# A helical minibinder against a phage ASCH domain protein

The target, an ASCH domain-containing protein from unclassified Caudoviricetes: MSKYRTVHTLKTLAPFYYAVMGGEKTFEIRKNDRQFQKGDLLVLDLYEPDAQTKNSVIRPVSIYCEVTWVLAGGQFGIEPGYAGLAIRNLVLQEFNELRGPF

The starting design, a 78-residue minibinder: MMTVREQAEKLLKKALKILKRNAKGIISKKDFSEAAKLTNEAADIFYDDGDKNDIEVMFGLSVAYTLLYNKNKKRKAQ

Predicted complex (target, then binder):
Amino acid sequence: MSKYRTVHTLKTLAPFYYAVMGGEKTFEIRKNDRQFQKGDLLVLDLYEPDAQTKNSVIRPVSIYCEVTWVLAGGQFGIEPGYAGLAIRNLVLQEFNELRGPF
Amino acid sequence: MMTVREQAEKLLKKALKILKRNAKGIISKKDFSEAAKLTNEAADIFYDDGDKNDIEVMFGLSVAYTLLYNKNKKRKAQ
Repeated sequence: MSKYRTVHTLKTLAPFYYAVMGGEKTFEIRKNDRQFQKGDLLVLDLYEPDAQTKNSVIRPVSIYCEVTWVLAGGQFGIEPGYAGLAIRNLVLQEFNELRGPF
Repeated sequence: MMTVREQAEKLLKKALKILKRNAKGIISKKDFSEAAKLTNEAADIFYDDGDKNDIEVMFGLSVAYTLLYNKNKKRKAQ
């Protein structure tokens, strides 16, 4: 079932968090201080340091993504020490393939 | 007798059943409200008394809220 060997929890600013949740954003750019690899699990946590009110009935939850490909920095304008991460949103994939988590 | 985890899972299963039968098209206001209520109840039980490192329940909550978010977004786009 699970093929993930390493789990990374990442604080994710609201615009990026909701873009991933909605399925529009399928990548991350991160400082590669954790040696991200294809097959790793990303746990994206909503980070809203300046939030002043809670107006949503929908609670912030972690988003679970698999890293499907890694672009090393030092090319294409990405700084050395950073990486581009292609991600697959496992939550959306699970629903679309008619597999429930229960 | 149901544990905290089993109580949350029962509520999540009900919410996900509603969301799954509404996988295509626009979810009704009634179905959306019911699924949201069940998911919030499961989250309340689990965050109050459950093991927050229980990835299975946390993943289930993530699925339900992600679907609620996307269904609400499409419903309001009409």

The site on the target comprised a helical surface (Tyr18, Met21, Gly22 and much of Leu90 to Asn96), a strand carrying Tyr64, and loop residues including Val57 to Ser62 and Leu98. The binder laid its third helix across this site, while Asp44 on its second helix formed a salt bridge with the target's Arg59. All structures and binding outcomes here were computed by prediction, and none was measured.

Each variant carried one mutation and was compared with the parent, the best design up to that point.

## The end of helix 3 and the loop after helix 1

Tyr69Ser was predicted to bind far more weakly than the parent. The tyrosine had rested against the target's Tyr18 and Met21, and with serine no reliable binding pose emerged. Serine was presumably too small and polar to cover that hydrophobic patch.

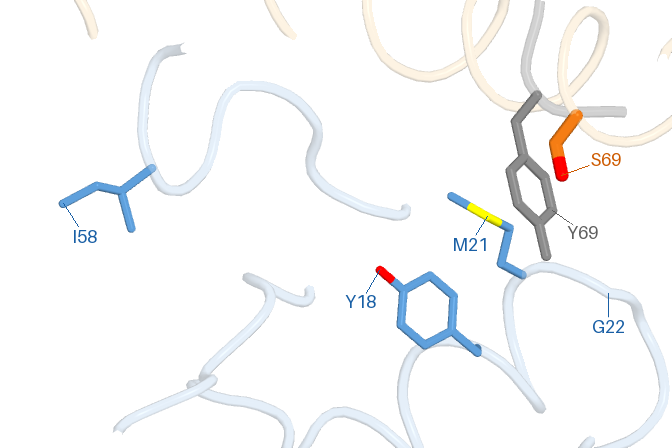
Tyr69Ser beside target Tyr18, Met21, Gly22 and Ile58, with the old side chain in gray, the new one in orange and target residues in blue. The close-ups each come from a single predicted structure, whose polar contacts are dashed; the description keeps to bonds found in a majority of the models.

For Ala23Phe, the predicted strength of binding stayed about the same. The loop alanine had touched the target's Phe95, and phenylalanine also reached Arg99 and Phe102. The extra contact apparently counted for little.

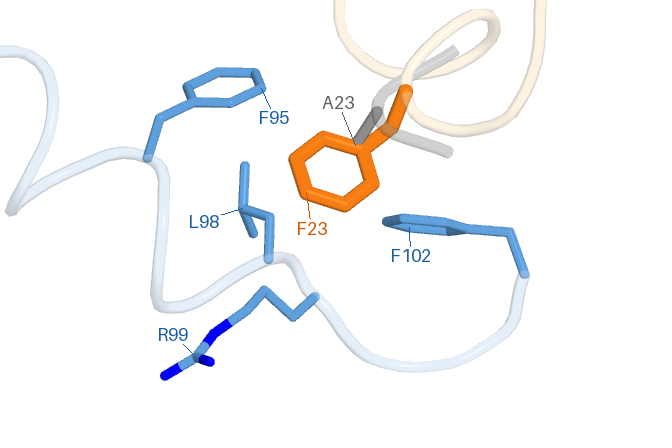
Ala23Phe with target Phe95, Leu98, Arg99 and Phe102.

Modelled binding by Ala23Lys surpassed that of the parent, and this variant became the new parent. Lysine gave up the contact with the target's Phe95 and found no steady partner, so the contacts did not explain the gain. A charged side chain may simply have suited an exposed loop.

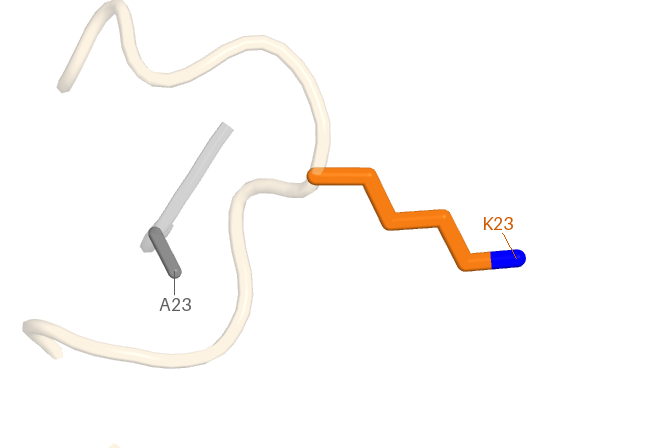
Ala23Lys, with the old binder laid onto the new pose and no target residue close enough to draw.

## The margins of helices 2 and 3

Next to the parent, Glu56Met was expected to bind about equally well, and it was not kept. Neither side chain at this helix 3 position engaged the target consistently, which probably made the loss of charge immaterial.

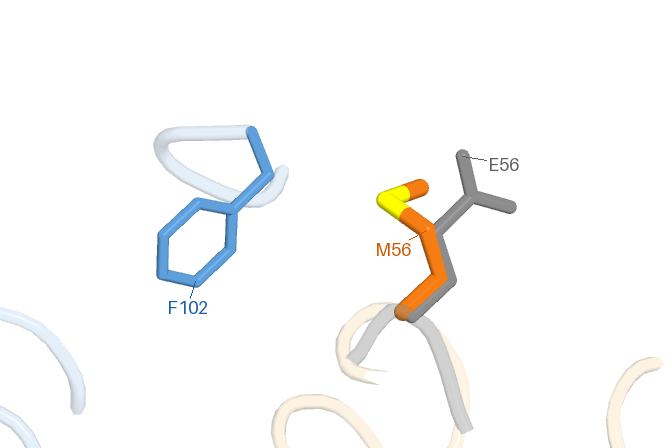
Glu56Met with target Phe102.

Tyr47Phe was likewise computed to be roughly equivalent to the parent. On helix 2, tyrosine had grazed the target's Arg59, Pro60 and Val61, whereas phenylalanine brushed only Arg59. The hydroxyl seemed dispensable.

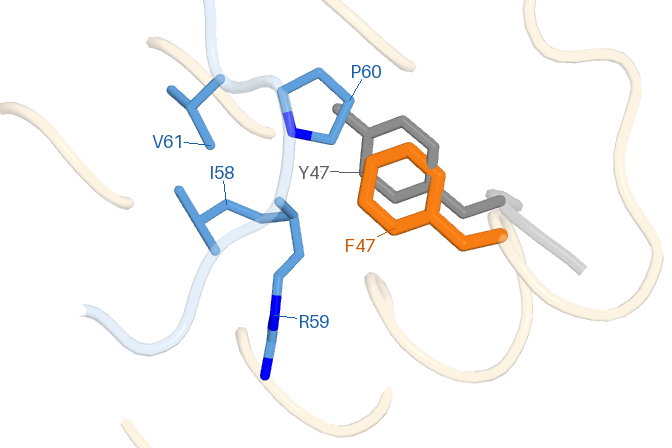
Tyr47Phe with target Ile58, Arg59, Pro60 and Val61.

## The face of helix 3

With Thr66Arg, predicted binding fell sharply. Threonine had nestled among the target's Met21, Val91 and Leu92, and the arginine variant could not be placed with confidence. A long, charged side chain probably could not be buried in so tight and greasy a spot.

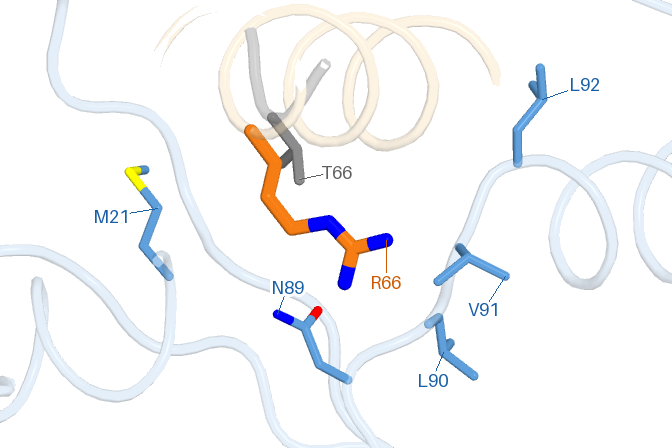
Thr66Arg with target Met21, Asn89, Leu90, Val91 and Leu92.

Computed binding by Leu67Ala exceeded that of the parent, and the mutation was carried forward. Alanine still touched the target's Phe95, as leucine had. In addition, the binder's Leu19 now met Phe95, its Lys23 hydrogen-bonded to the backbone of Asn96, and its Ser62 packed against Val61. Removing bulk may have let the surfaces settle closer together.

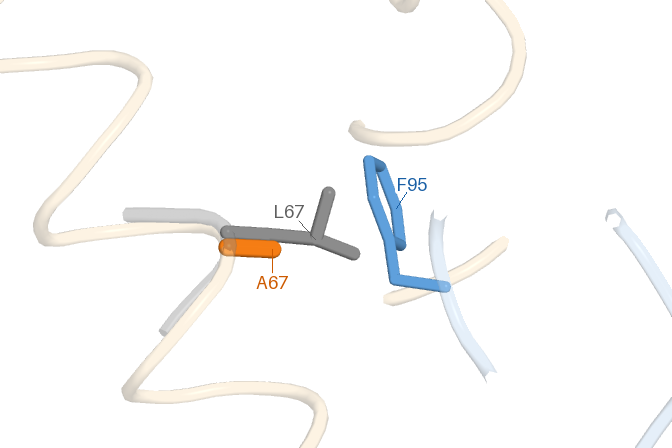
Leu67Ala with target Phe95.

Phe59Ile was predicted to bind much worse than the parent. The ring had spanned the target's Tyr64, Leu90, Val91 and Glu94, but isoleucine reached only Tyr64. Elsewhere, the binder's Phe32 and Asn72 picked up the target's Ile58, while its Tyr47 left Arg59, its Asn70 lost a hydrogen bond to Met21, and its Lys73 lost a salt bridge to Glu24. This suggested that the ring helped seat the whole binder.

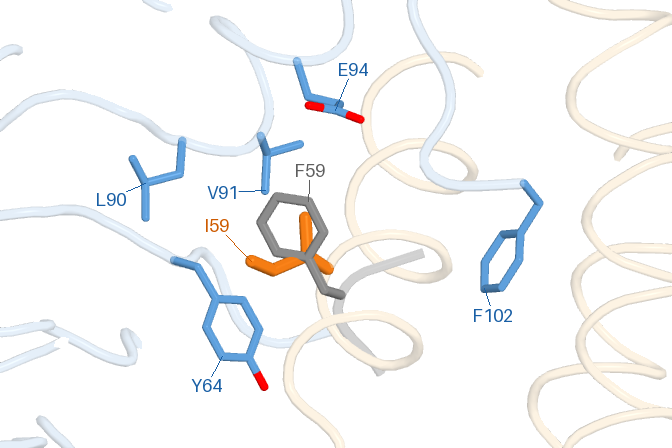
Phe59Ile with target Tyr64, Leu90, Val91, Glu94 and Phe102.

Against the parent, Tyr65His came out weaker in the prediction. Tyrosine had lain along the target's Ile58, Arg59 and Val61, whereas histidine kept only Val61 and added Met21. New contacts, including a salt bridge from binder Asp48 to target Arg59, came with lost packing by the binder's Leu19, Phe32 and Ala43. The smaller, more polar ring seemed a poorer cover for the target's loop.

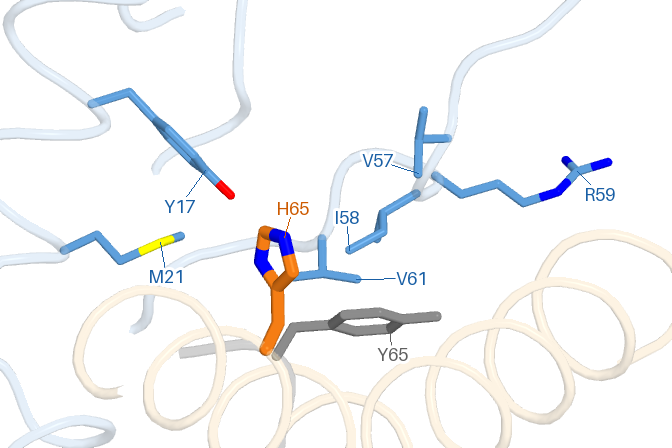
Tyr65His with target Tyr17, Met21, Val57, Ile58, Arg59 and Val61.

For Asn70Tyr, the expected strength of binding dropped steeply. Asparagine had hydrogen-bonded to the backbone of the target's Met21. Tyrosine bonded to the backbone of Met21, Gly22 and Gly23 and leaned on Gly22, Leu92 and Phe95. However, the binder's Thr66, Leu19 and Tyr47 came away from the target's Met21, Phe95 and Arg59, respectively, while its Phe32 and Asn40 made new loop contacts. The large ring may have levered the binder out of position.

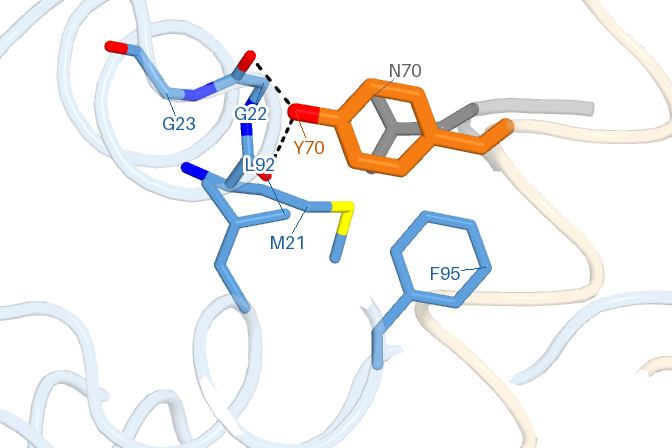
Asn70Tyr with target Met21, Gly22, Gly23, Leu92 and Phe95.

## Around the target's Tyr64 and Tyr18

Predicted binding by Met58Val trailed that of the parent, even though valine packed against the target's Tyr64, which methionine had only skimmed. The contacts did not account for the loss, but valine's β-branch is unfavorable in helices and may have unsettled helix 3.

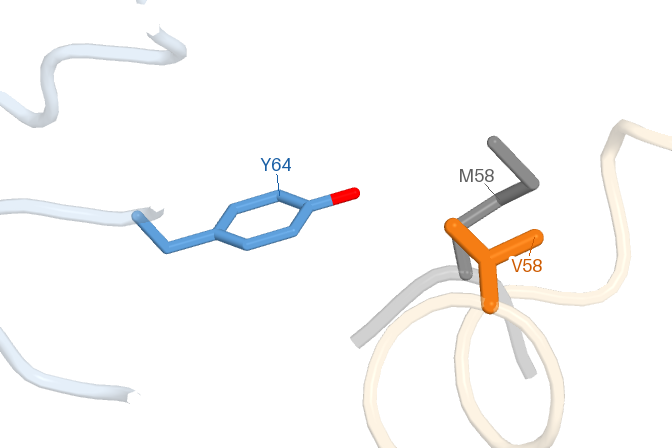
Met58Val with target Tyr64.

Tyr69Phe was modelled to bind about as well as the parent and was not adopted. Both rings covered the target's Tyr18, Met21, Gly22 and Ile58, although the binder's Ala43 slipped off Arg59. Taken with the serine result, this implied that the ring mattered much more than its hydroxyl.

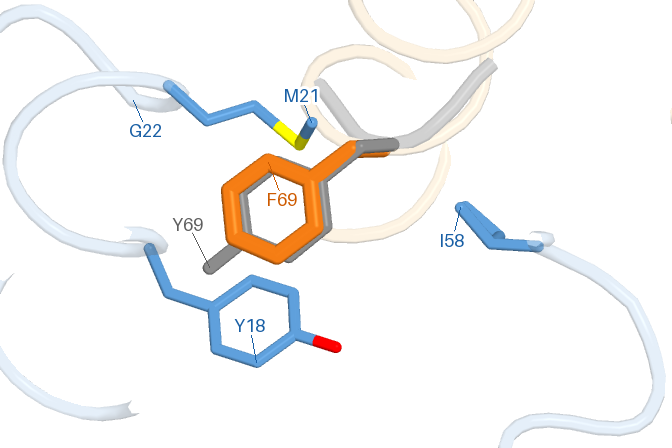
Tyr69Phe with target Tyr18, Met21, Gly22 and Ile58.

Relative to the parent, Phe59Leu gave far weaker predicted binding. Leucine held the target's Tyr64 and Val91 but missed Leu90 and Glu94, and the binder's Ser62 lost its packing against Val61. Like isoleucine, it was hydrophobic but apparently lacked the reach and flat shape of the ring.

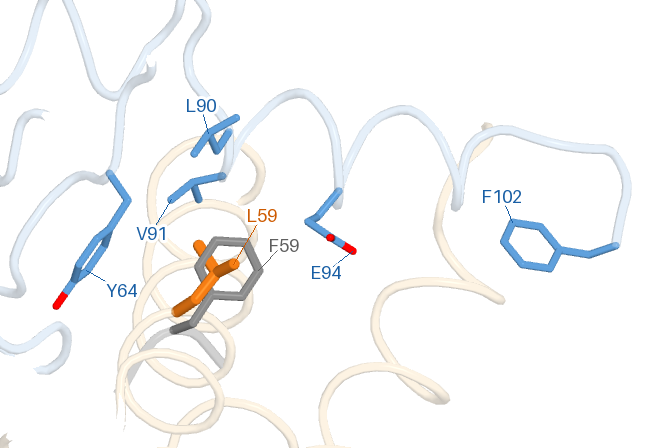
Phe59Leu with target Tyr64, Leu90, Val91, Glu94 and Phe102.

With Met58Leu, the computed strength of binding grew, and this variant took over as parent. Leucine, like methionine, only skimmed the target's Tyr64, and the hydrogen bond from binder Lys23 to target Asn96 disappeared, so the contacts offered no explanation. Leucine favors helices, unlike valine, and is less flexible than methionine, which could have steadied helix 3.

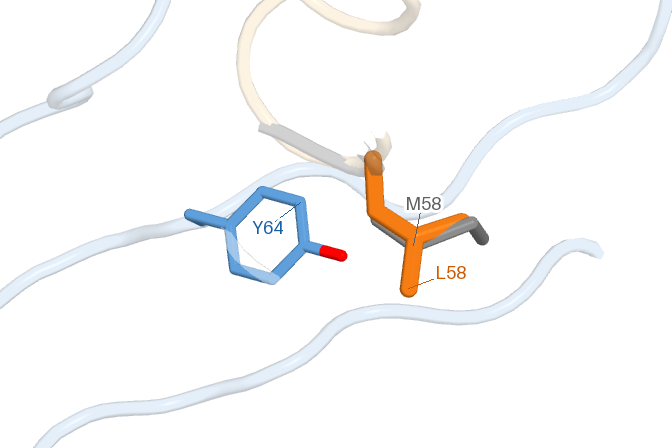
Met58Leu with target Tyr64.

Modelled binding by Ser62Val fell far short of the parent's. The binder's serine had fitted against the target's Val61 and Tyr64 and hydrogen-bonded to the backbone of the target's own Ser62. With valine, the predicted pose was unreliable. Valine has no hydroxyl to offer, and its extra bulk probably crowded this close approach.

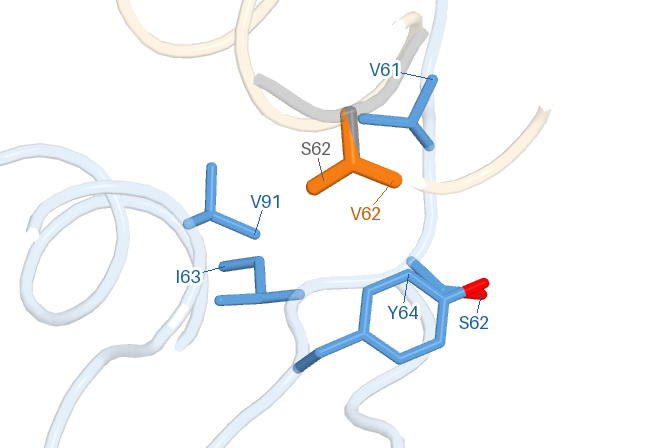
Ser62Val laid onto the earlier design's pose, with target Val61, Ser62, Ile63, Tyr64 and Val91.

## The flanks on helices 1 and 2

Next to the parent, Leu19Ala was expected to bind worse. Leucine had reached from helix 1 to the target's Phe95, whereas alanine made no lasting contact. A new contact between binder Leu16 and target Phe102 apparently did not make up for the lost packing.

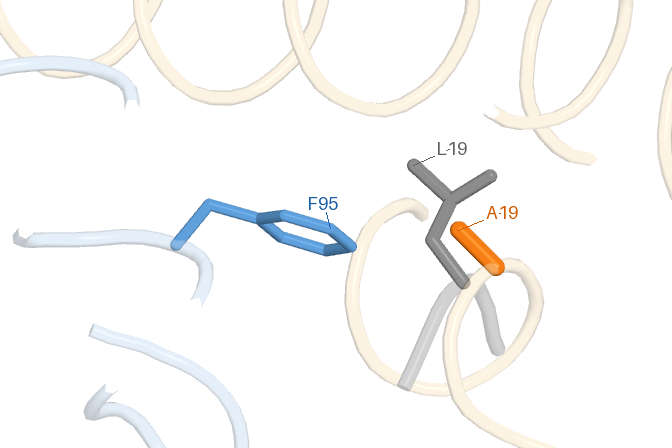
Leu19Ala with target Phe95.

Asn40Trp was also weaker than the parent in the prediction. Asparagine had lightly touched the target's Val57 and Arg59, and tryptophan settled on Ile58 instead. The binder's Tyr69 gained contact with the target's Gly22, but its Phe32 left Val57 and its Lys20 lost a hydrogen bond to the Phe95 backbone. Bulk on this flank may have tilted the binder.

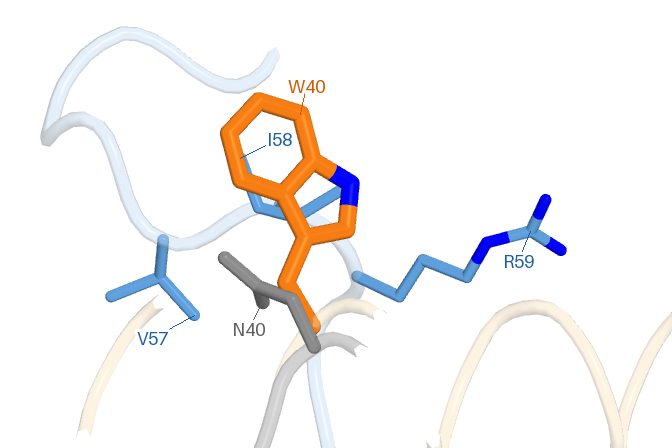
Asn40Trp with target Val57, Ile58 and Arg59.

## The complex as a whole

The best design combined Ala23Lys, Leu67Ala and Met58Leu. It was predicted to bind far better than the starting design, through a confidently modelled interface.

Its sequence: MMTVREQAEKLLKKALKILKRNKKGIISKKDFSEAAKLTNEAADIFYDDGDKNDIEVLFGLSVAYTALYNKNKKRKAQ

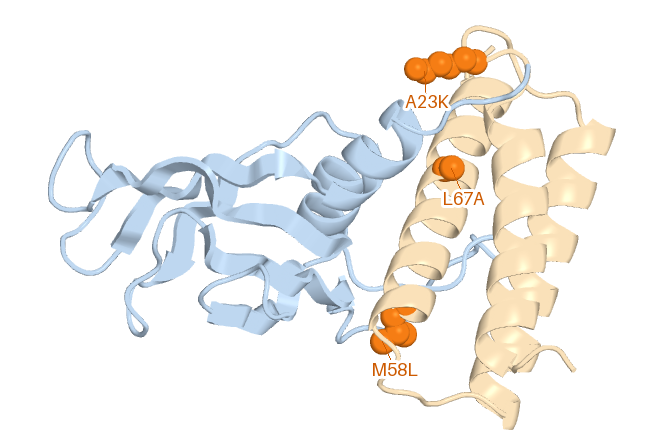
The final complex, with the target in pale blue, the binder in pale orange and the side chains that differ from the start as orange spheres.

## What the target asks of a binder

The predictions favored an interface carried by the binder's third helix. They called for phenylalanine at 59 against the target's Tyr64, Leu90, Val91 and Glu94, tyrosine at 65 along the loop from Ile58 to Val61, and either aromatic ring at 69 over Tyr18 and Met21. Between and beside these rings, they favored compact polar residues on the binder: Ser62 and Asn70 bonding to the target's backbone, and Thr66 fitting among Met21, Val91 and Leu92.

Around the target's Phe95, the preferred combination was a small alanine at binder position 67 and a leucine at 19. Leucine at 58 and lysine at 23 also helped, perhaps through the binder's own structure. The salt bridge from binder Asp44 to target Arg59 was present at both start and finish, but was never tested directly.

The changes to avoid, by these predictions, were smaller side chains at binder positions 19, 59, 65 and 69, valine at 58 or 62, arginine at 66, and large rings at 40 or 70. Added contact at the mutated residue was a poor guide by itself, and the fit of the whole binder seemed to matter more.